# Reading a minibinder interface on Caldivirga RecA

An isoleucine on the edge of a β-strand marks this site on the recombinase RecA from Caldivirga. Its backbone is available for strand pairing, and beside it lies a helix bearing both hydrophobic and acidic side chains.

Target sequence: MRELIVLVDNTSSVARVVEFAKVVYGFGVKNLVLTHVYGSAAQQGVPEAFKISLKYSSSLIILPTIRDALDLFKPDHVLVIRRPSPQVKPLTDFINIDGRVMLAVDGSDQDIRVEGSNVSYVTPVKYDIGNIGQLTLALCTLMGGCLNVQHQGSTQGL

Starting design, a 70-residue minibinder: MKLKASLEAVLEEVDRLGYEVEGIGLTLSEDGEAEVNLVVRKGDEEEEIPTPATREEAFEAVREFLERQR

Binder strand 1 pairs with the backbone of target L60 and I62. Binder helix 2 covers target I61, L63 and the helical stretch from D68 to F73, while strands 2 and 3 reach target L54. All structures and binding effects described here are computed, not measured. Each variant is made from, and compared with, the best design so far, called the incumbent.

## Helix 2 and the paired strand

R63F replaces a helix 2 arginine that hydrogen-bonds to the backbone of target D71 and L72, close to the like charge of target K74. The R63F variant is predicted to lose affinity. The phenylalanine only grazes target L72 and R100. The lost hydrogen bonds probably outweigh both the relief from repulsion and a new salt bridge between binder E67 and target R100.

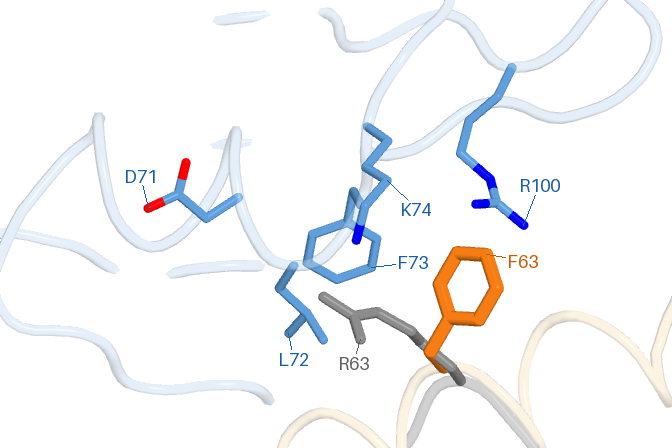
R63F near target D71, L72, K74 and R100, with the old side chain gray, the new one orange and target residues blue. The close-ups each come from a single predicted structure, whose polar contacts are dashed; the discussion ignores those that don't recur across predictions.

The binder is next altered by E30Y/R55Y. Its loop residue E30 hydrogen-bonds to target Y38 and rests on P64, while R55 in helix 2 forms salt bridges with target D68 and D71. Its modelled grip is greatly loosened. No reliable bound arrangement emerges, so there are no new contacts to read. Losing the salt bridges is a plausible cause, but neither mutation is tested alone.

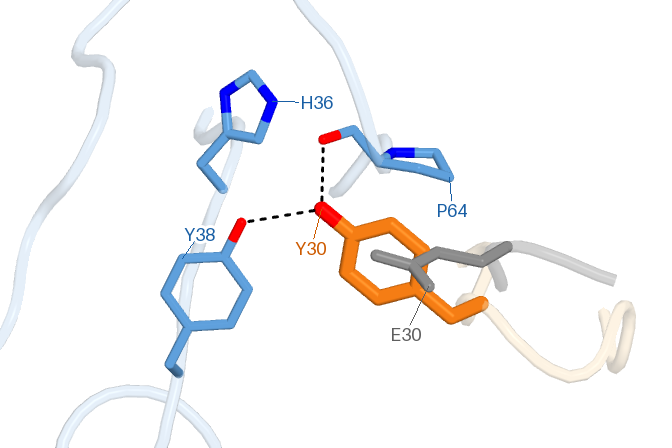
E30Y beside target H36, Y38 and P64.

L28W/V39W enlarges two binder residues: L28 in strand 1, which pairs with target I62 and touches L63 and P64, and V39 in strand 2, which touches target L54. The pair sharply weakens predicted binding. Yet the old contacts persist, W39 adds target F50, and binder I24 gains a backbone bond to target L60. The contacts do not explain the loss, though two tryptophans may be hard to accommodate.

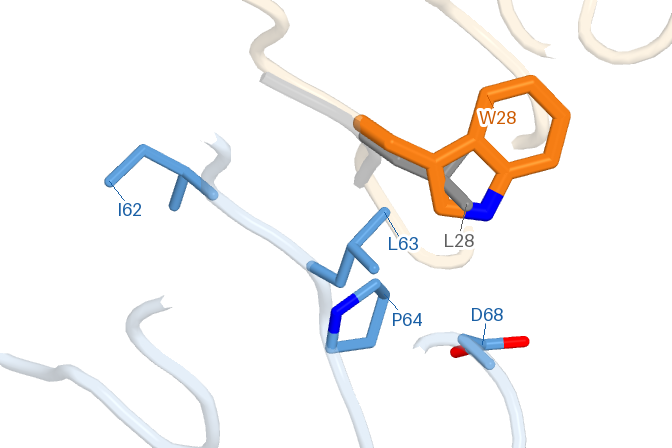
L28W with target I62, L63, P64 and D68.

F65N/L66M changes the end of helix 2, where F65 only brushes target S59 and L66 leans on target F73. The computed effect on binding is favorable, and this variant becomes the incumbent. N65 hydrogen-bonds to target S59, and M66 reaches target I5, F73 and R100. Binder I24 also pairs with target L60, while binder V39 and V62 add contacts with target F50 and F73, respectively. An amide plausibly suits the serine, and flexible methionine the mixed surface nearby, but the credit cannot be divided.

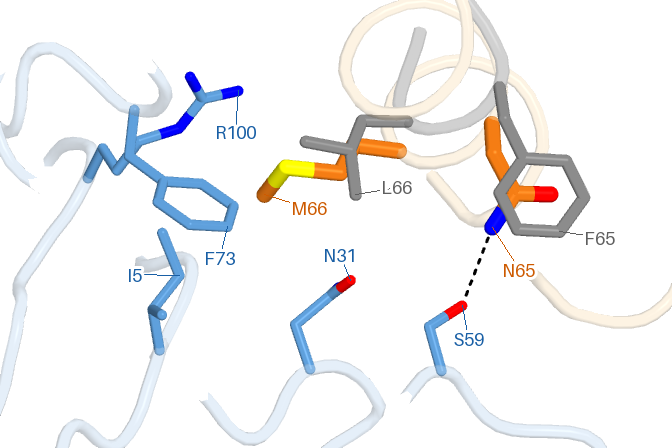
F65N/L66M among target I5, N31, S59, F73 and R100.

L28Y returns to the strand 1 leucine that lies against target L63 and P64. This variant is predicted to lose much of its affinity. The tyrosine touches target P64 and hydrogen-bonds to D68, but its backbone no longer pairs with target I62. The binder shifts, giving up contacts with target S57 and S59. Together with the tryptophan variant, this suggests that large aromatics fit poorly here.

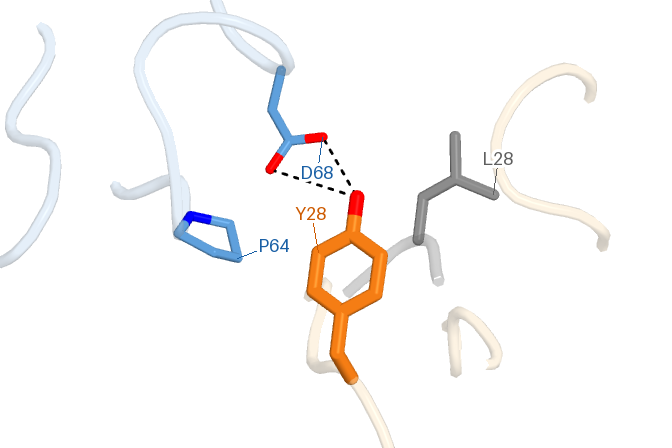
L28Y near target P64 and D68, with the old binder laid onto the new pose.

## The sheet and helix 1

The binder is altered by N37D, at a strand 2 asparagine resting on target F50. Its predicted grip stays about as it was, and the incumbent stands. Aspartate keeps the contact, probably because its shape is so similar, and binder M66 additionally touches target E3.

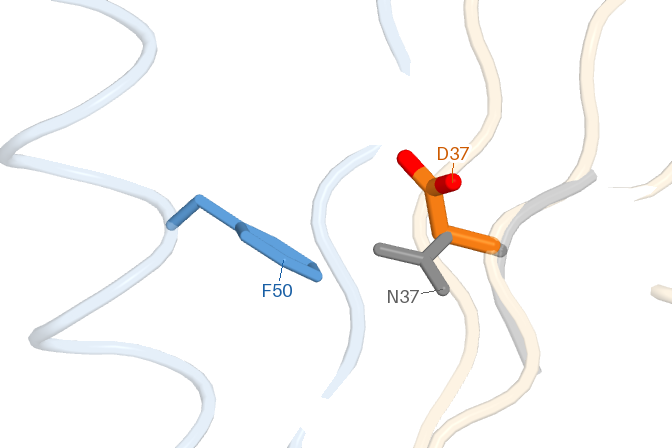
N37D against target F50.

D15E lengthens a helix 1 residue that makes no lasting contact with the target. It has essentially no effect on computed binding and is not kept. Glutamate finds no steady partner either, as one might expect for a conservative change away from the interface.

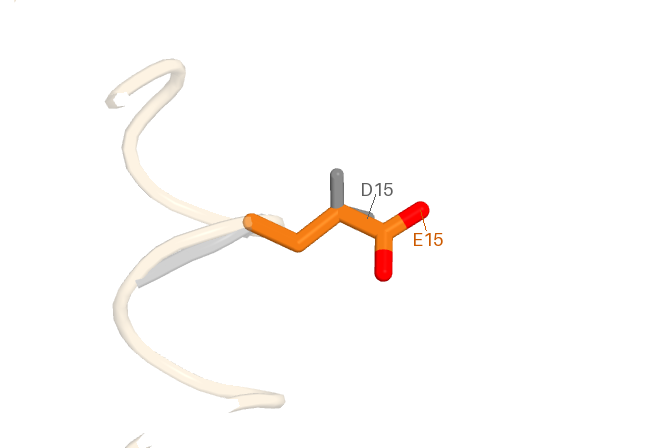
D15E, with no target residue close enough to be drawn.

I24V/T27I changes strand 1, where I24 bonds through its backbone to target S59 and L60, and T27 touches target I62. The predicted effect is neutral, so neither mutation is retained. I27 adds target F50 and binder E48 meets target L54, but V24 loses the L60 bond and binder V39 leaves F50. Gains and losses may roughly cancel.

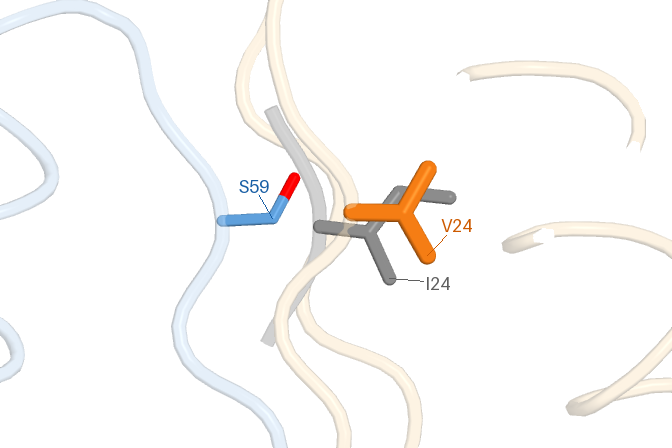
I24V beside target S59.

## Around target S57 to I61

V62F enlarges a helix 2 valine nestled against target I61, L72 and F73. The variant loses affinity in the model. The ring keeps those neighbors and adds target S59, but binder E22 leaves target S57 and binder I24 loses its pairing with target L60. A bulky, rigid ring probably crowds the adjacent strand pairing.

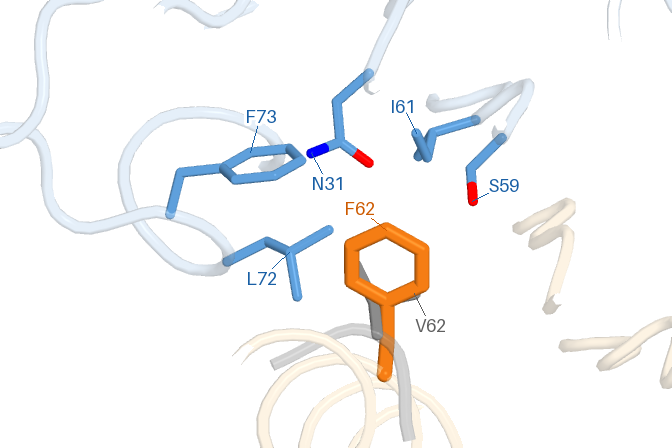
V62F among target S59, I61, L72 and F73.

The binder is altered by E22I, removing a strand 1 glutamate that touches and hydrogen-bonds to target S57. Its expected grip is little changed, and the incumbent stays. Isoleucine merely skims target S57 and S58, suggesting that the hydrogen bond contributes little.

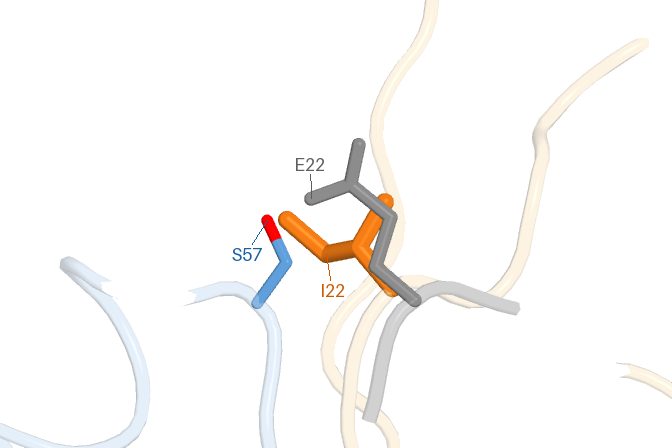
E22I next to target S57.

G23L adds a side chain to a strand 1 glycine that scarcely meets target S58 and S59. The mutation improves predicted binding and joins F65N/L66M in the incumbent. The backbone of L23 takes over the hydrogen bond to target S59 from binder I24, which now bonds to target S53 and rests on L54. Leucine restricts the backbone more than glycine does, so the benefit may come from settling the strand in a better position.

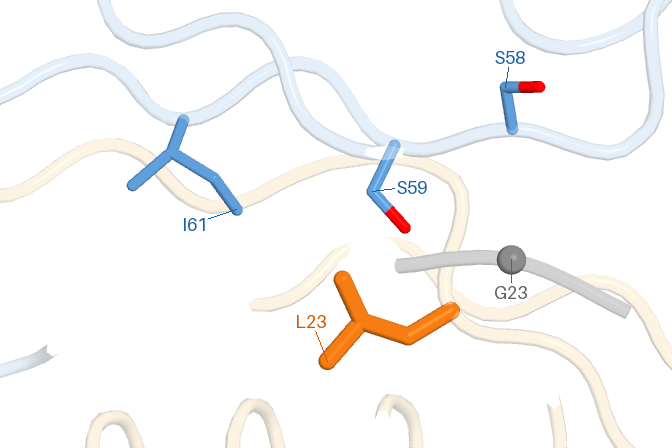
G23L with target S58, S59 and I61.

I24V/E48Q shortens binder I24, now engaged with target S53, L54 and L60, and neutralizes E48 in strand 3, which only grazes target L54. The computed effect is neutral, and the pair is not adopted. V24 keeps all three neighbors but loses its hydrogen bond to S53, while Q48 settles against L54, possibly in compensation.

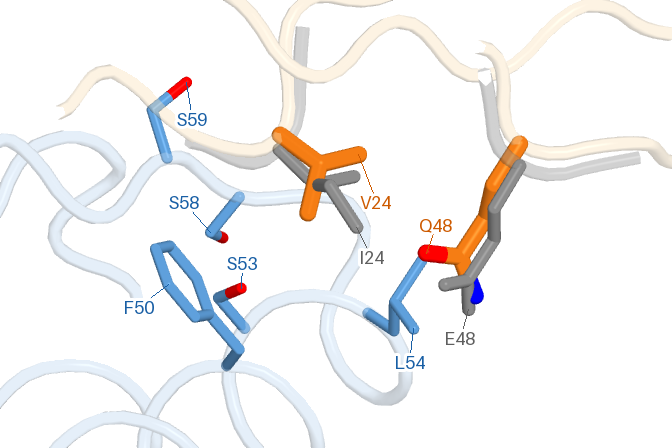
I24V/E48Q near target F50, S53, L54 and S59.

V62L revisits the helix 2 valine facing target I61, L72 and F73. The variant is predicted to keep its affinity and does not displace the incumbent. Leucine holds the same neighbors, although binder F59 loses contact with target D71 and binder N65 its bond to target S59. This spot seems to accept a slightly larger aliphatic side chain more readily than a ring.

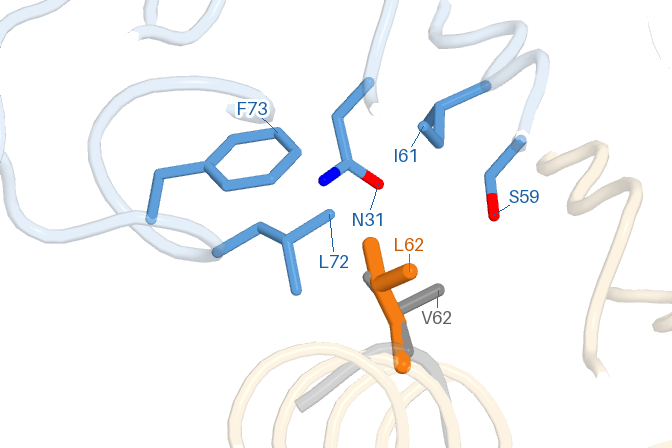
V62L among target I61, L72 and F73.

## The loop contacts and the face of helix 2

The binder is altered by E30P/E48Q. Its E30 hydrogen-bonds to target Y38 and touches P64, and its E48 lies at the fringe of target L54. The modelled grip is about the same, leaving the incumbent in place. P30 keeps the P64 contact without the hydrogen bond, and Q48 remains marginal, so the bond to Y38 appears dispensable.

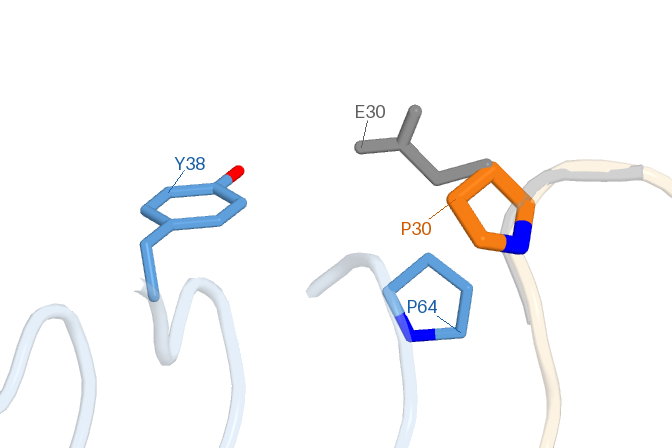
E30P beside target Y38 and P64.

E22I is tried again, now next to binder L23, where the glutamate touches target S57 without a hydrogen bond. It has no appreciable effect on predicted binding and is not carried forward. Isoleucine preserves the contact, and binder R41 gains a hydrogen bond to S57. Position 22 seems to tolerate either side chain.

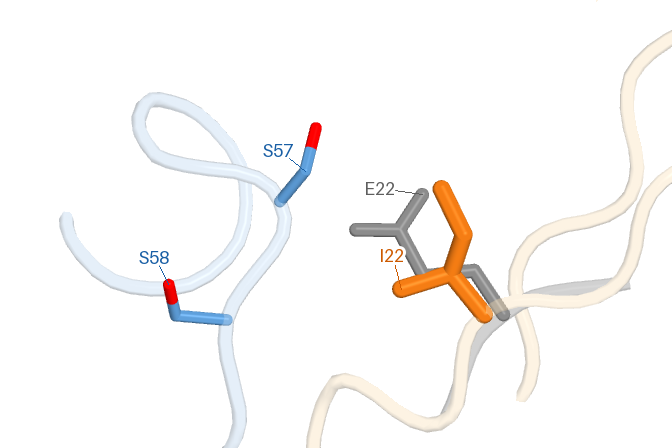
E22I with target S57 and S58.

F59L removes a helix 2 ring that spans target L63, D71 and L72. The predicted effect on binding is strongly detrimental. Leucine reaches only L72. Binder R55 also loses its salt bridge to target D71, and binder R63 its bonds to the backbone of target D71 and L72. The ring probably both fills this surface and holds the helix where the two arginines can reach their partners.

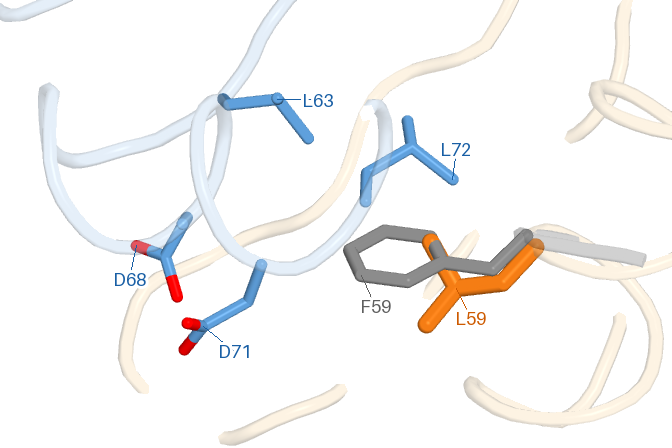
F59L facing target L63, D68, D71 and L72.

## The whole interface

The best design carries G23L/F65N/L66M. It is predicted to bind better than the starting design, and its interface is modelled with confidence.

Final sequence: MKLKASLEAVLEEVDRLGYEVELIGLTLSEDGEAEVNLVVRKGDEEEEIPTPATREEAFEAVRENMERQR

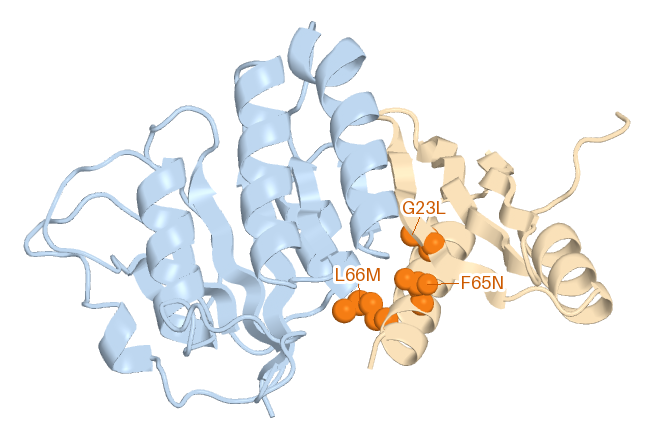
The final complex, with the target pale blue, the binder pale orange and the side chains changed by G23L/F65N/L66M as orange spheres.

The predictions favor a binder whose strand 1 stays paired with target L60 and I62 through positions 24, 26 and 28. They prefer leucine to glycine at binder position 23, and leucine to a large aromatic at 28.

On helix 2, they favor phenylalanine at 59 and a modest aliphatic residue, valine or leucine, at 62. Arginines flank these, with binder R55 meeting target D68 and D71 and binder R63 bonding to the target backbone. Asparagine at 65 and methionine at 66 are favored as a pair, offering a polar partner to target S59 and flexible packing against target I5, F73 and R100.

Binder positions 15, 22, 37 and 48 appear tolerant of the substitutions tried. The changes to avoid, by these predictions, are shrinking F59, placing aromatics at 28, 62 or 63, and putting tyrosines at 30 and 55 together. An added contact is not expected to help if it disrupts the strand pairing.